# Case Study: A Nanobody on the Helical Face of an Arm DNA-Binding Domain

The target was an Arm DNA-binding domain-containing protein from Bacteroidota, possibly one domain of a longer chain. The binder was a nanobody, a single antibody domain that reaches its partner mainly through three loops, CDR1 to CDR3. Residues are numbered sequentially along each chain as shown.

Target sequence: MKTKISVLFYAKKSKAKNNLQVPVYLRITVNGKRSEFSTGKNVDPSKWNSEISRLKGNSEKARTMNKYFDVLLFRILEIERNLIYQENLLMLLT

Starting nanobody sequence: EVQLVESGGGLVQAGGSLRLSCVASGISLEYRYLAWYRQPPGNERDWVATILTDLIDYADSVKGRFTVSRDNAKNTLYLQMNSLEPEDTATYYCWDYRKNIWGQGTLVTVSS

Modelled complex:
């Protein structure tokens, strides 16, 4: 059985404060089992591009926040790649 | 329809260089998690390099010799391969994580 990890950043509108800011959550699905975590970041939902799960524009604030999301995604998928390698090695030994 | 098309492969002598291209259509490569993989003859596909924006990582076997880059205006992912060795002989594929789409591959043969 091969490990499959899916990652989604989304603005969780149900937890909006003062109508202009919503928290961004990270959804990780591992082999169909879903876990969600707050990123600790809040965004203006009108500036959130849900197609790419990033803030629109090139402001310093947008670039800095998008970098945070990039680093999280990059590291999570690095873990997935390493797990797949380990699983393939086990399959060969068994 | 989303497509990735690799090119730039060929025959090169050990110590030589090649630059591979992966041209995308139907998607923009900006802000995408992209990778180069290679499949040596008779072997499984091996990870070569990954890029997301300015984040880049390389397999140890190619680190210092290969460089990944992206040109958003041309919607093209590049792999610059220097100091090539016979062990680099493989079909090279580009891959988009979000759509799980592979190109057709481009063959690189490194002769001793």
């Amino acid at each position: 059985m091969k490990t499959k990890i899916s990652v989604l950043f989304y603005a969780k509108k149900s937890k909006a404060k003062n109508n202009l800011q919503v928290p961004v959550y990270l959804r990780i699905t591992v082999n169909g089992k879903r876990s969600e975590f707050s990123t600790g970041k809040n965004v203006d939902p009108s500036k959130w591009n849900s197609e790419i799960s990033r803030l629109k524009g090139n402001s310093e604030k947008a670039r800095t926040m998008n970098k945070y999301f990039d680093v999280l995604l990059f590291r999570i998928l690095e873990i997935e790649r390493n797990l797949i390698y380990q699983e393939n090695l086990l399959m060969l030994l068994t | 329809e989303v497509q990735l098309v690799e090119s730039g492969g060929g025959l090169v002598q050990a110590g030589g260089s090649l630059r591979l291209s992966c041209v995308a259509s139907g998607i923009s490569l900006e802000y995408r998690y992209l990778a180069w993989y290679r499949q040596p003859p008779g072997n499984e596909r091996d990870w070569v390099a990954t890029i997301l924006t300015d984040l880049i990582d390389y397999a140890d076997s190619v680190k210092g010799r290969f460089t990944v880059s992206r040109d958003n205006a041309k919607n093209t992912l590049y792999l610059q391969m220097n100091s090539l060795e016979p062990e680099d002989t493989a079909t090279y594929y580009c891959w988009d994580y979000r759509k799980n789409i592979w190109g057709q591959g481009t063959l690189v043969t490194v002769s001793s």

Structures and binding outcomes alike were computed from models; none has been tested at the bench.

In the starting model, the nanobody lay against a target helix carrying Leu73, Phe74 and Leu77, with charged residues around them. From CDR1, Tyr33 covered Phe74 and Leu77 and hydrogen-bonded to Arg81, while Tyr31 rested on Ile52 in a loop. From CDR2, Leu52 and Leu55 met the greasy helix surface, Thr53 hydrogen-bonded to Asp70, and Asp54 formed a salt bridge with Lys67. Asp57 paired with Arg81 but sat close to the like-charged Glu78. Thr50 touched Phe74, and the framework residue Trp47 lay on Arg81. From CDR3, Tyr97 touched Leu77 and Arg98 hydrogen-bonded to the backbone of Glu51.

Each mutant below was built on the baseline, meaning the best design so far.

## 1. Tyr97His

This mutation replaced a CDR3 tyrosine whose only modelled contact was with target Leu77. Looking at Tyr97His, the binding verdict was favorable by prediction, and the mutant became the new baseline. His97 kept Leu77 and added hydrogen bonds from its side chain to the Ile5 backbone and to Glu80, plus one from its own backbone to Lys4. The smaller, polar ring probably suited this mixed surface better. Nearby, Tyr31 now also met Arg54, and Thr53 packed against Asp70.

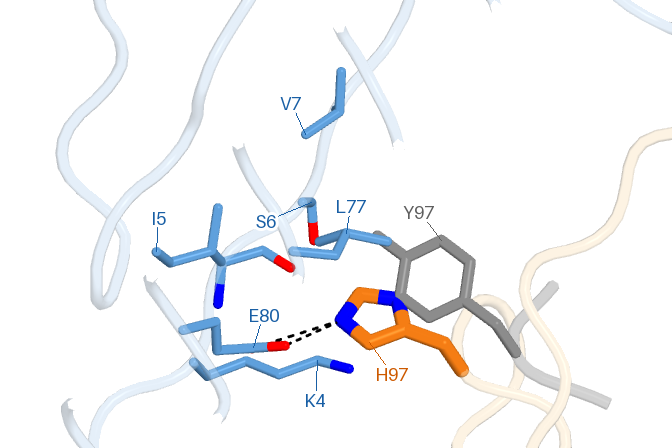
Close-up of Tyr97His, with the old side chain in gray, the new one in orange and target residues, including Lys4, Ile5, Leu77 and Glu80, in blue. Throughout, dashed lines are the polar contacts of just the one model drawn; the description keeps to bonds found in a majority of the models.

## 2. Thr53Ile

In CDR2, Thr53 both hydrogen-bonded to and packed against target Asp70. The mutation exchanged its small polar side chain for a larger, greasy one. With Thr53Ile, the binder was predicted to grip the target about the same, so the baseline stood. Ile53 made only faint contact with Arg54 and Asp70. The lost hydrogen bond apparently carried little weight.

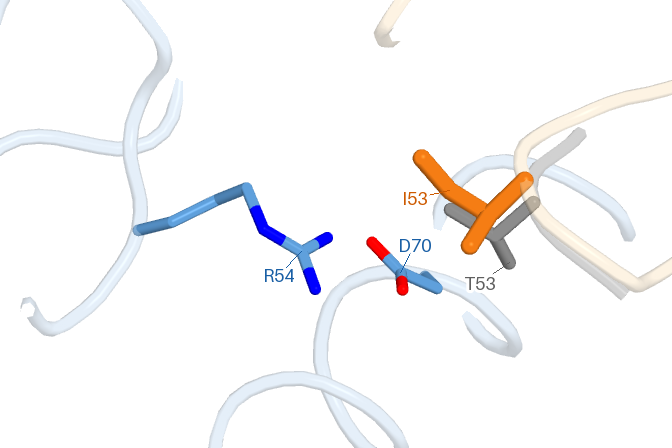
Close-up of Thr53Ile beside target Arg54 and Asp70.

## 3. Tyr33Arg

Tyr33, in CDR1, covered target Phe74 and Leu77 and hydrogen-bonded to Arg81. The mutation put a long, positively charged chain in place of the aromatic ring. The Tyr33Arg variant was predicted to show far weaker binding than the baseline, which was retained. The model could not place the mutant reliably, so its contacts cannot be read. A likely reason is that arginine lacks the aromatic surface that had covered the helix.

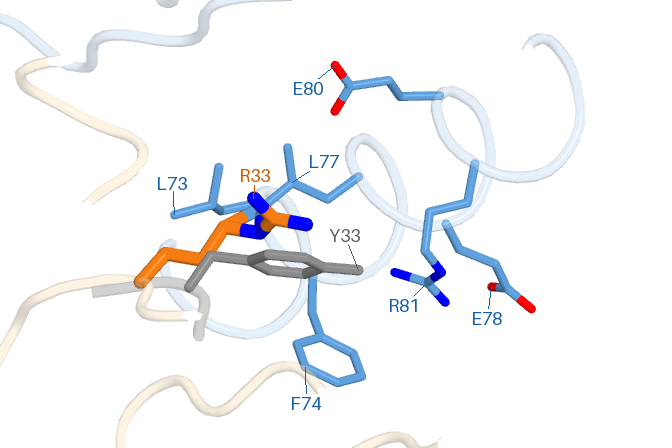
Close-up of Tyr33Arg near target Phe74, Leu77 and Arg81.

## 4. Tyr31Asp

Also in CDR1, Tyr31 now lay across target Ile52, Arg54 and Asp70. The mutation introduced a short, negatively charged side chain. Looking at Tyr31Asp, the predicted binding verdict was unfavorable, and the baseline was unchanged. Asp31 held no steady contact with the target, and the packing of Thr53 on Asp70 and His97 on Glu80 disappeared too. The small acid was probably unable to replace the broad surface of tyrosine.

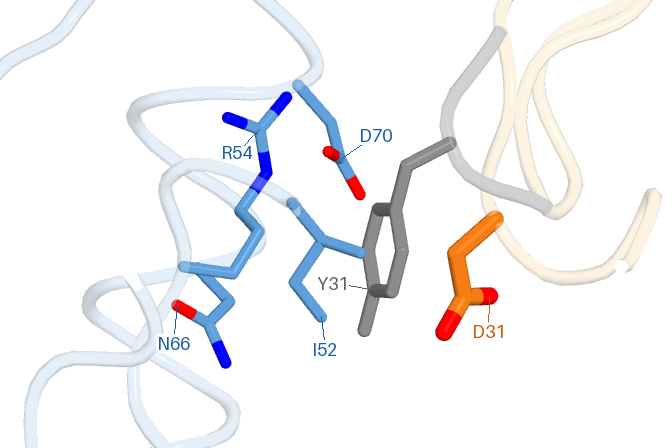
Close-up of Tyr31Asp near target Ile52, Arg54 and Asp70.

## 5. Thr53Gly

This mutation returned to Thr53 and its contacts with target Asp70, this time removing the side chain altogether. With Thr53Gly, the binder was expected to hold the target about as well as before, and the baseline remained in place. Gly53 kept only a faint touch on Asp70. Leu55 gained contact with Lys67, while Tyr33 lost its hydrogen bond to Arg81. The threonine side chain seemingly contributed little here.

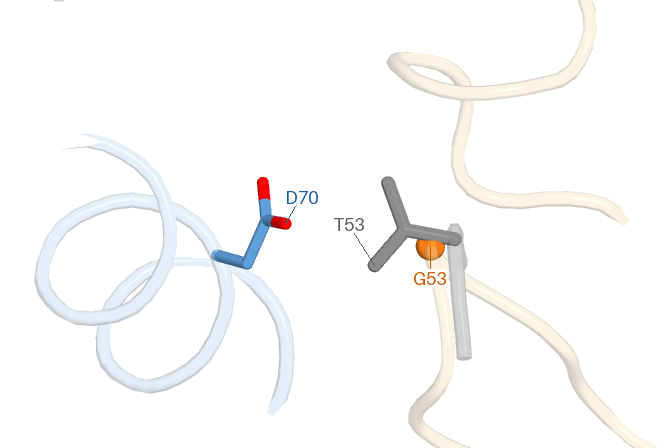
Close-up of Thr53Gly beside target Asp70.

## 6. Leu52Met

Leu52, in CDR2, packed against target Asp70, Leu73 and Phe74. The mutation substituted another hydrophobic side chain, longer and more flexible. The Leu52Met variant was expected to show weaker binding than the baseline, which was kept. Met52 touched the same three residues. Elsewhere, Tyr33 exchanged its hydrogen bond to Arg81 for one to Glu78, and Asp57 no longer packed on Phe74. These contacts do not clearly explain the predicted loss.

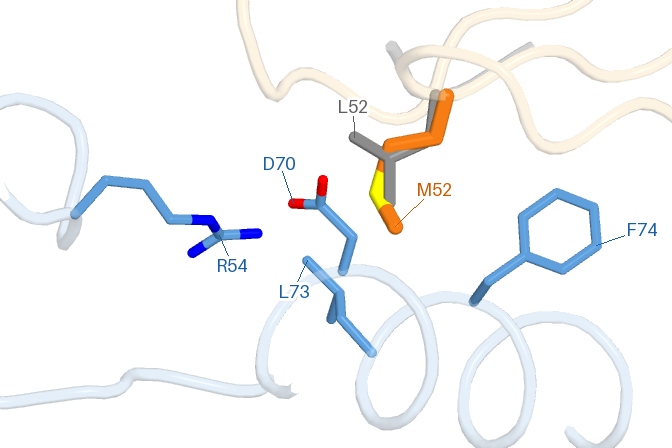
Close-up of Leu52Met against target Asp70, Leu73 and Phe74.

## 7. Tyr31Glu

Here Tyr31, resting on target Ile52, Arg54 and Asp70, gave way to an acid one carbon longer than aspartate. Looking at Tyr31Glu, the computed verdict on binding was unfavorable, leaving the baseline as it was. Glu31 did reach Ile52 and Arg54, even forming a salt bridge with Arg54, but contact with Asp70 was gone. His97 also lost its contacts with Glu80. One new ion pair probably did not make up for the missing aromatic surface.

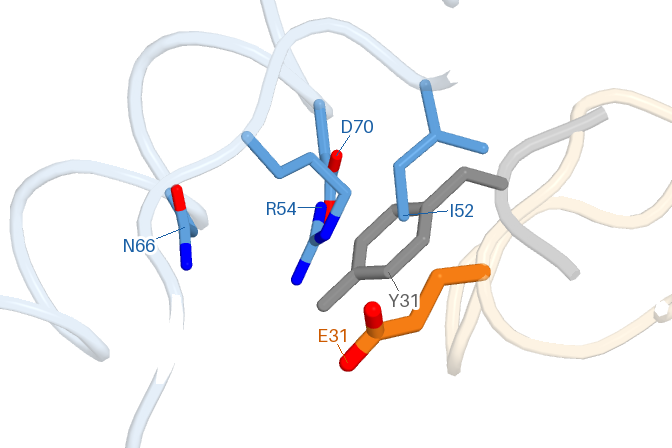
Close-up of Tyr31Glu near target Ile52, Arg54 and Asp70.

## 8. Tyr33Trp

The mutation kept an aromatic residue at position 33 but made it bulkier and removed tyrosine's hydroxyl. Tyr33 had been packing on target Phe74 and Leu77 and hydrogen-bonding to Arg81. With Tyr33Trp, the binder was predicted to grip the target far worse, and the baseline carried on. No reliable placement emerged from the model. The larger ring system may simply have been too big for the space.

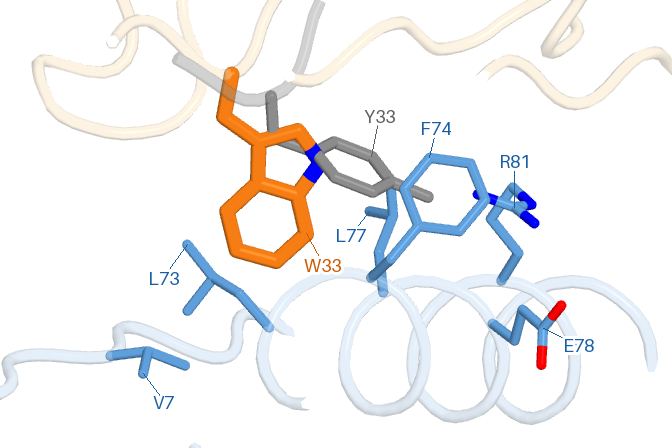
Close-up of Tyr33Trp near target Phe74, Leu77 and Arg81.

## 9. Tyr33Ile

This mutation replaced the same tyrosine, with its Phe74, Leu77 and Arg81 contacts, by a branched aliphatic residue. The Tyr33Ile variant was modelled as showing far weaker binding than the baseline, which again stayed. Ile33 packed on target Leu73 and Leu77 but lost Phe74 and the hydrogen bond to Arg81. Hydrophobic character alone was probably insufficient without the aromatic ring and its hydroxyl.

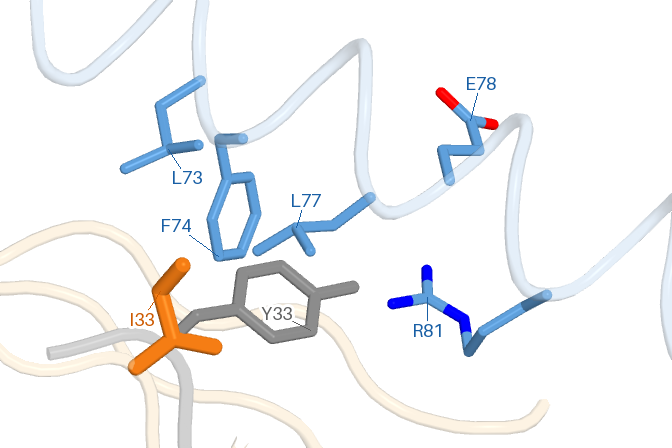
Close-up of Tyr33Ile near target Leu73, Phe74, Leu77 and Arg81.

## 10. His97Met

In the baseline, His97 touched target Leu77 and Glu80 and hydrogen-bonded to Lys4, the Ile5 backbone and Glu80. The mutation brought in a flexible, nonpolar side chain. Looking at His97Met, the predicted verdict was strongly unfavorable, and the baseline kept its histidine. Met97 packed on Val7, Leu73 and Leu77, but all the hydrogen bonds vanished. Added greasy contact probably could not offset the lost polar ones.

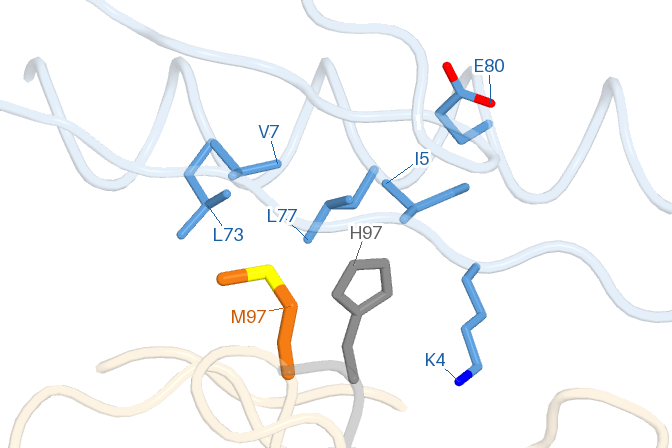
Close-up of His97Met near target Ile5, Val7, Leu73, Leu77 and Glu80.

## 11. Leu55Lys

Leu55, in CDR2, packed on target Asp70, Val71 and Phe74. The mutation exchanged it for a long, positively charged residue. With Leu55Lys, the binder was modelled as gripping the target worse, so the baseline held. Lys55 still touched Val71 and Phe74 but not Asp70, and the neighboring salt bridge between Asp54 and Lys67 was lost. Tyr31 gained contacts with Asn66. A charged side chain was probably a poor match for this largely greasy patch.

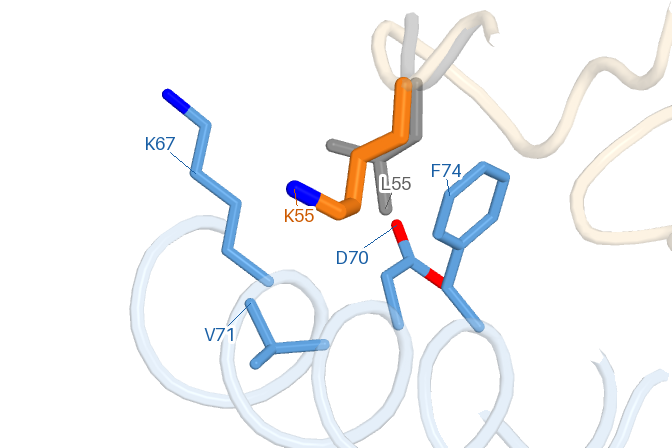
Close-up of Leu55Lys near target Lys67, Asp70, Val71 and Phe74.

## 12. Asp57Lys

Asp57, at the end of CDR2, packed on target Phe74 and formed a salt bridge with Arg81, yet lay close to Glu78, which carries the same charge. The mutation reversed its charge. The Asp57Lys variant was predicted to show stronger binding than the baseline, and it became the new one. Lys57 itself only grazed Phe74, Glu78 and Arg81. Tyr33, however, gave up Arg81 for hydrogen bonds to Glu78 and the Leu77 backbone. Relief of the repulsion with Glu78 probably outweighed the lost salt bridge.

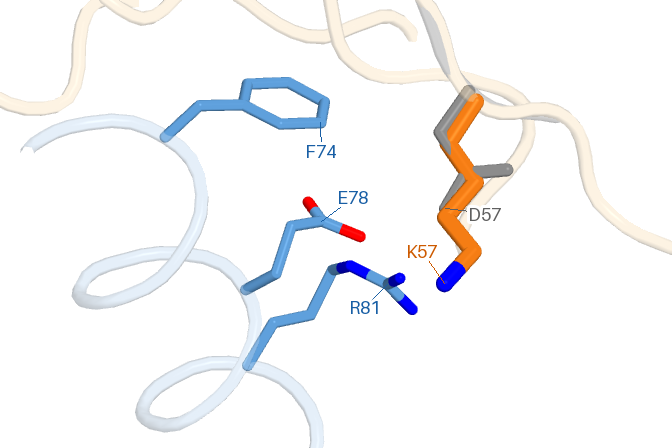
Close-up of Asp57Lys near target Phe74, Glu78 and Arg81.

## 13. Thr53Asn

On the new baseline, Thr53 still packed on and hydrogen-bonded to target Asp70. The mutation supplied a slightly larger polar side chain. Looking at Thr53Asn, the predicted binding verdict was neutral, and the baseline was not replaced. Asn53 preserved the hydrogen bond to Asp70 but not the packing, while Leu55 gained contact with Lys67. The site again appeared tolerant of side-chain size and polarity.

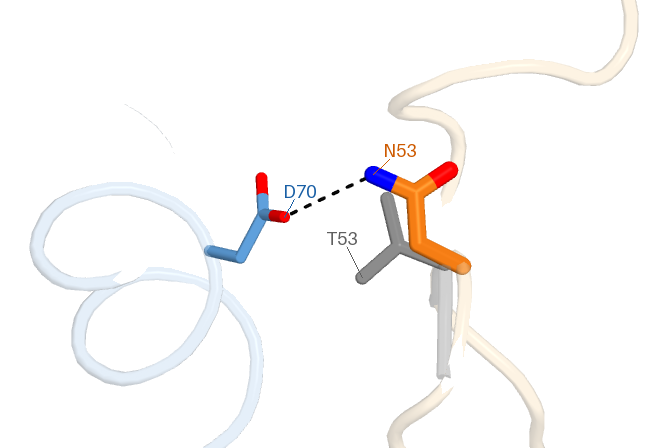
Close-up of Thr53Asn beside target Asp70.

## 14. Tyr33Lys

Tyr33 now packed on target Phe74, Leu77 and Glu78, with hydrogen bonds to Glu78 and the Leu77 backbone. The mutation offered a positive charge near that acid, but no ring. With Tyr33Lys, the binder was expected to grip the target far worse, and the baseline persisted. The model gave no dependable placement. Attraction to Glu78 probably could not stand in for aromatic contact with the helix.

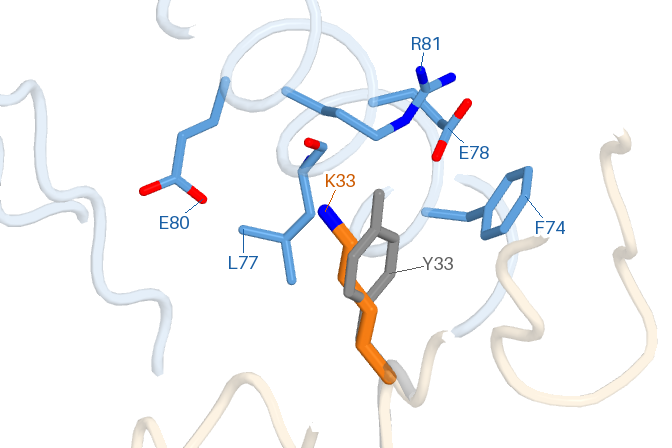
Close-up of Tyr33Lys, laid onto the earlier design's pose, near target Phe74, Leu77 and Glu78.

## 15. Asp54Tyr

In CDR2, Asp54 formed a salt bridge with target Lys67. The mutation replaced the small acid with a large, neutral aromatic residue. The Asp54Tyr variant was expected to show far weaker binding than the baseline, which was left unaltered. The nanobody shifted on the target. Tyr54 met Arg63 and Asn66, hydrogen-bonded to Asn58, and used its backbone to bond Asp70, while Tyr33 lost Phe74. Loss of the charge pair and the added bulk are both plausible causes.

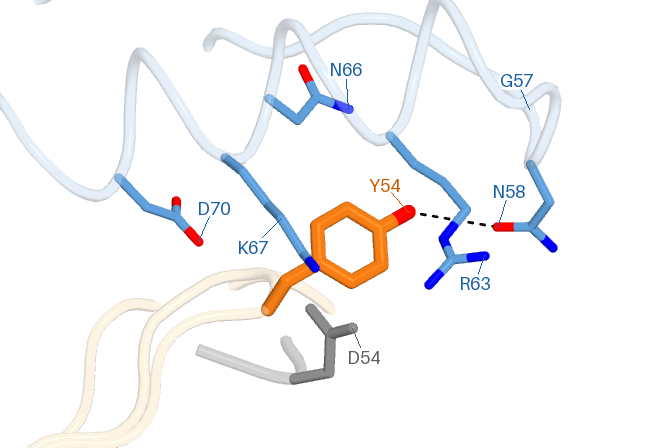
Close-up of Asp54Tyr, with the old binder laid onto the new pose, near target Asn58, Arg63, Asn66 and Lys67.

## 16. Tyr33Phe

This mutation removed only the hydroxyl of Tyr33, which packed on target Phe74, Leu77 and Glu78 and hydrogen-bonded to Glu78 and the Leu77 backbone. Looking at Tyr33Phe, the predicted verdict was unfavorable, and the baseline retained its tyrosine. Phe33 kept all three packing contacts but neither hydrogen bond. Lys57 gained a salt bridge with Glu78, yet this evidently did not compensate. The hydroxyl itself therefore appeared useful.

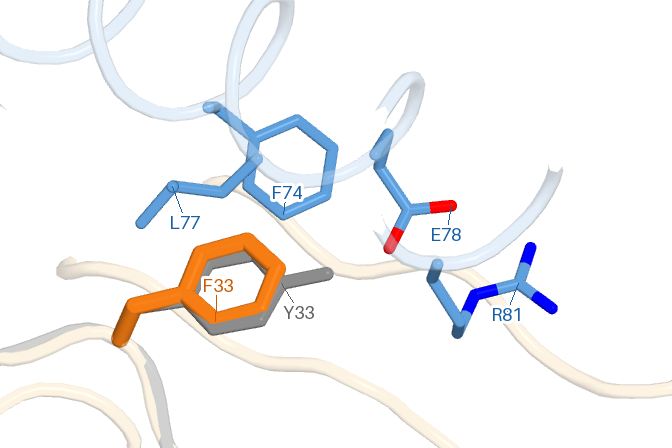
Close-up of Tyr33Phe near target Phe74, Leu77 and Glu78.

## 17. Tyr33Ser

Here a hydroxyl remained at position 33, but the ring that had covered target Phe74, Leu77 and Glu78 was removed. With Tyr33Ser, the binder was predicted to grip the target worse, and the baseline continued. The pose shifted, and Ser33 only brushed Leu73. Tyr31 left Arg54 and Asp70 for Lys56, and Thr50 lost a hydrogen bond to Glu78. Serine was probably too small to fill the space left by tyrosine.

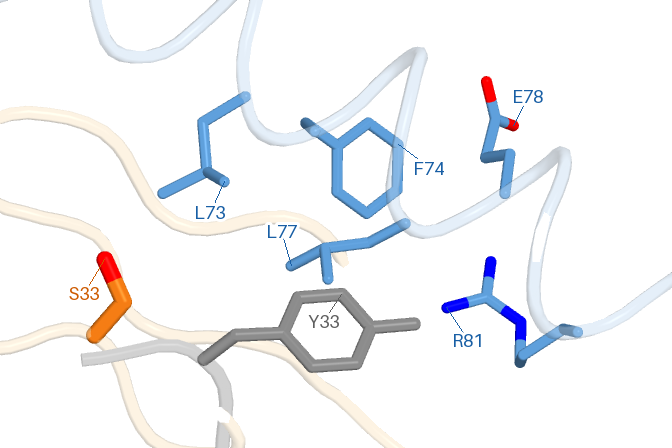
Close-up of Tyr33Ser near target Leu73, Phe74, Leu77 and Glu78.

## 18. Tyr33Asp

The mutation swapped the same tyrosine, with its packing and hydrogen bonds around target Leu77 and Glu78, for a small acid. The Tyr33Asp variant was predicted to show far weaker binding than the baseline, which was preserved. The pose shifted again: Asp33 touched Leu73, Tyr31 left Arg54 and Asp70, and Thr50 lost its bond to Glu78. Besides lacking a ring, aspartate brought a negative charge to a site next to an acid, a likely handicap.

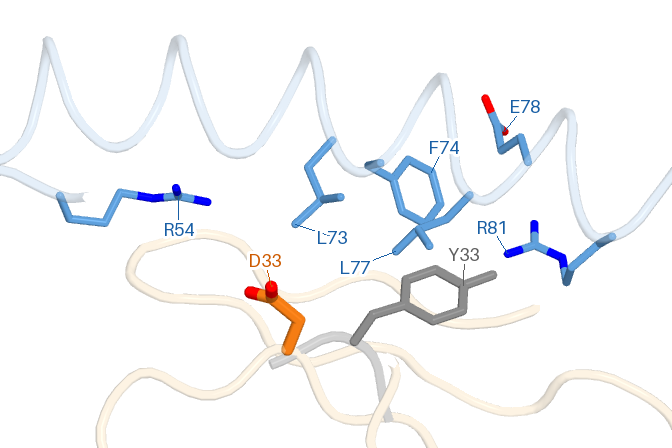
Close-up of Tyr33Asp near target Leu73, Phe74, Leu77 and Glu78.

## 19. His97Val

His97 packed on target Leu77 and hydrogen-bonded to Lys4, the Ile5 backbone and Glu80. The mutation substituted a compact, nonpolar residue. Looking at His97Val, the computed verdict was strongly unfavorable, and the baseline was not changed. Val97 touched only Leu77, the pose shifted, and Tyr33 moved from Phe74 toward Arg54 and Ile52. Valine probably fell short because it could not supply histidine's polar side-chain contacts.

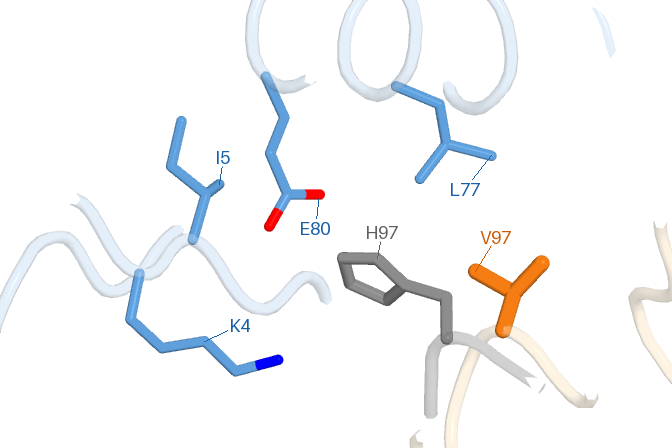
Close-up of His97Val near target Lys4, Ile5, Leu77 and Glu80.

## The resulting design

The best design overall was the starting nanobody carrying Tyr97His/Asp57Lys. It was predicted to bind far better than the start, and its modelled interface was confident.

Final nanobody sequence: EVQLVESGGGLVQAGGSLRLSCVASGISLEYRYLAWYRQPPGNERDWVATILTDLIKYADSVKGRFTVSRDNAKNTLYLQMNSLEPEDTATYYCWDHRKNIWGQGTLVTVSS

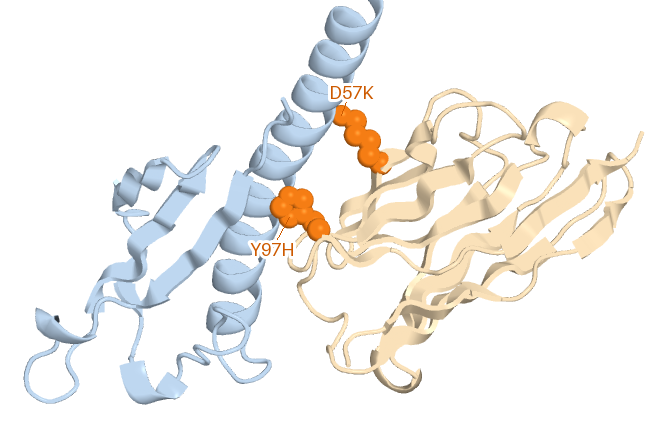
The whole final complex, with the target in pale blue, the binder in pale orange and the side chains that differ from the start as orange spheres.

## What this target asks of a binder

The predictions favor a tyrosine at binder position 33, where both the ring and the hydroxyl seem to matter: every replacement was predicted to be worse, whether charged, aliphatic, small or a different aromatic. Position 31 also favors tyrosine over the two acids tried, even when one of them paired with target Arg54.

At position 97, histidine is preferred to tyrosine, methionine and valine, consistent with a need for polar contact with the Ile5 backbone and Glu80 beside Leu77. At position 57, lysine is preferred to aspartate, which suggests avoiding negative charge near target Glu78.

Leucine is favored at positions 52 and 55 against the helix, although only one alternative was tried at each, and the loss with methionine at 52 remains unexplained. Aspartate at 54, facing Lys67, is favored over tyrosine, the only substitute tested. Position 53 is permissive: threonine, isoleucine, glycine and asparagine were all predicted to perform about equally.

Overall, the models favor aromatic and greasy contact with the helix, bordered by polar groups matched to its charges. They advise against acids near Glu78, and against trading a hydrogen-bonding side chain for a purely greasy one at positions 33 and 97.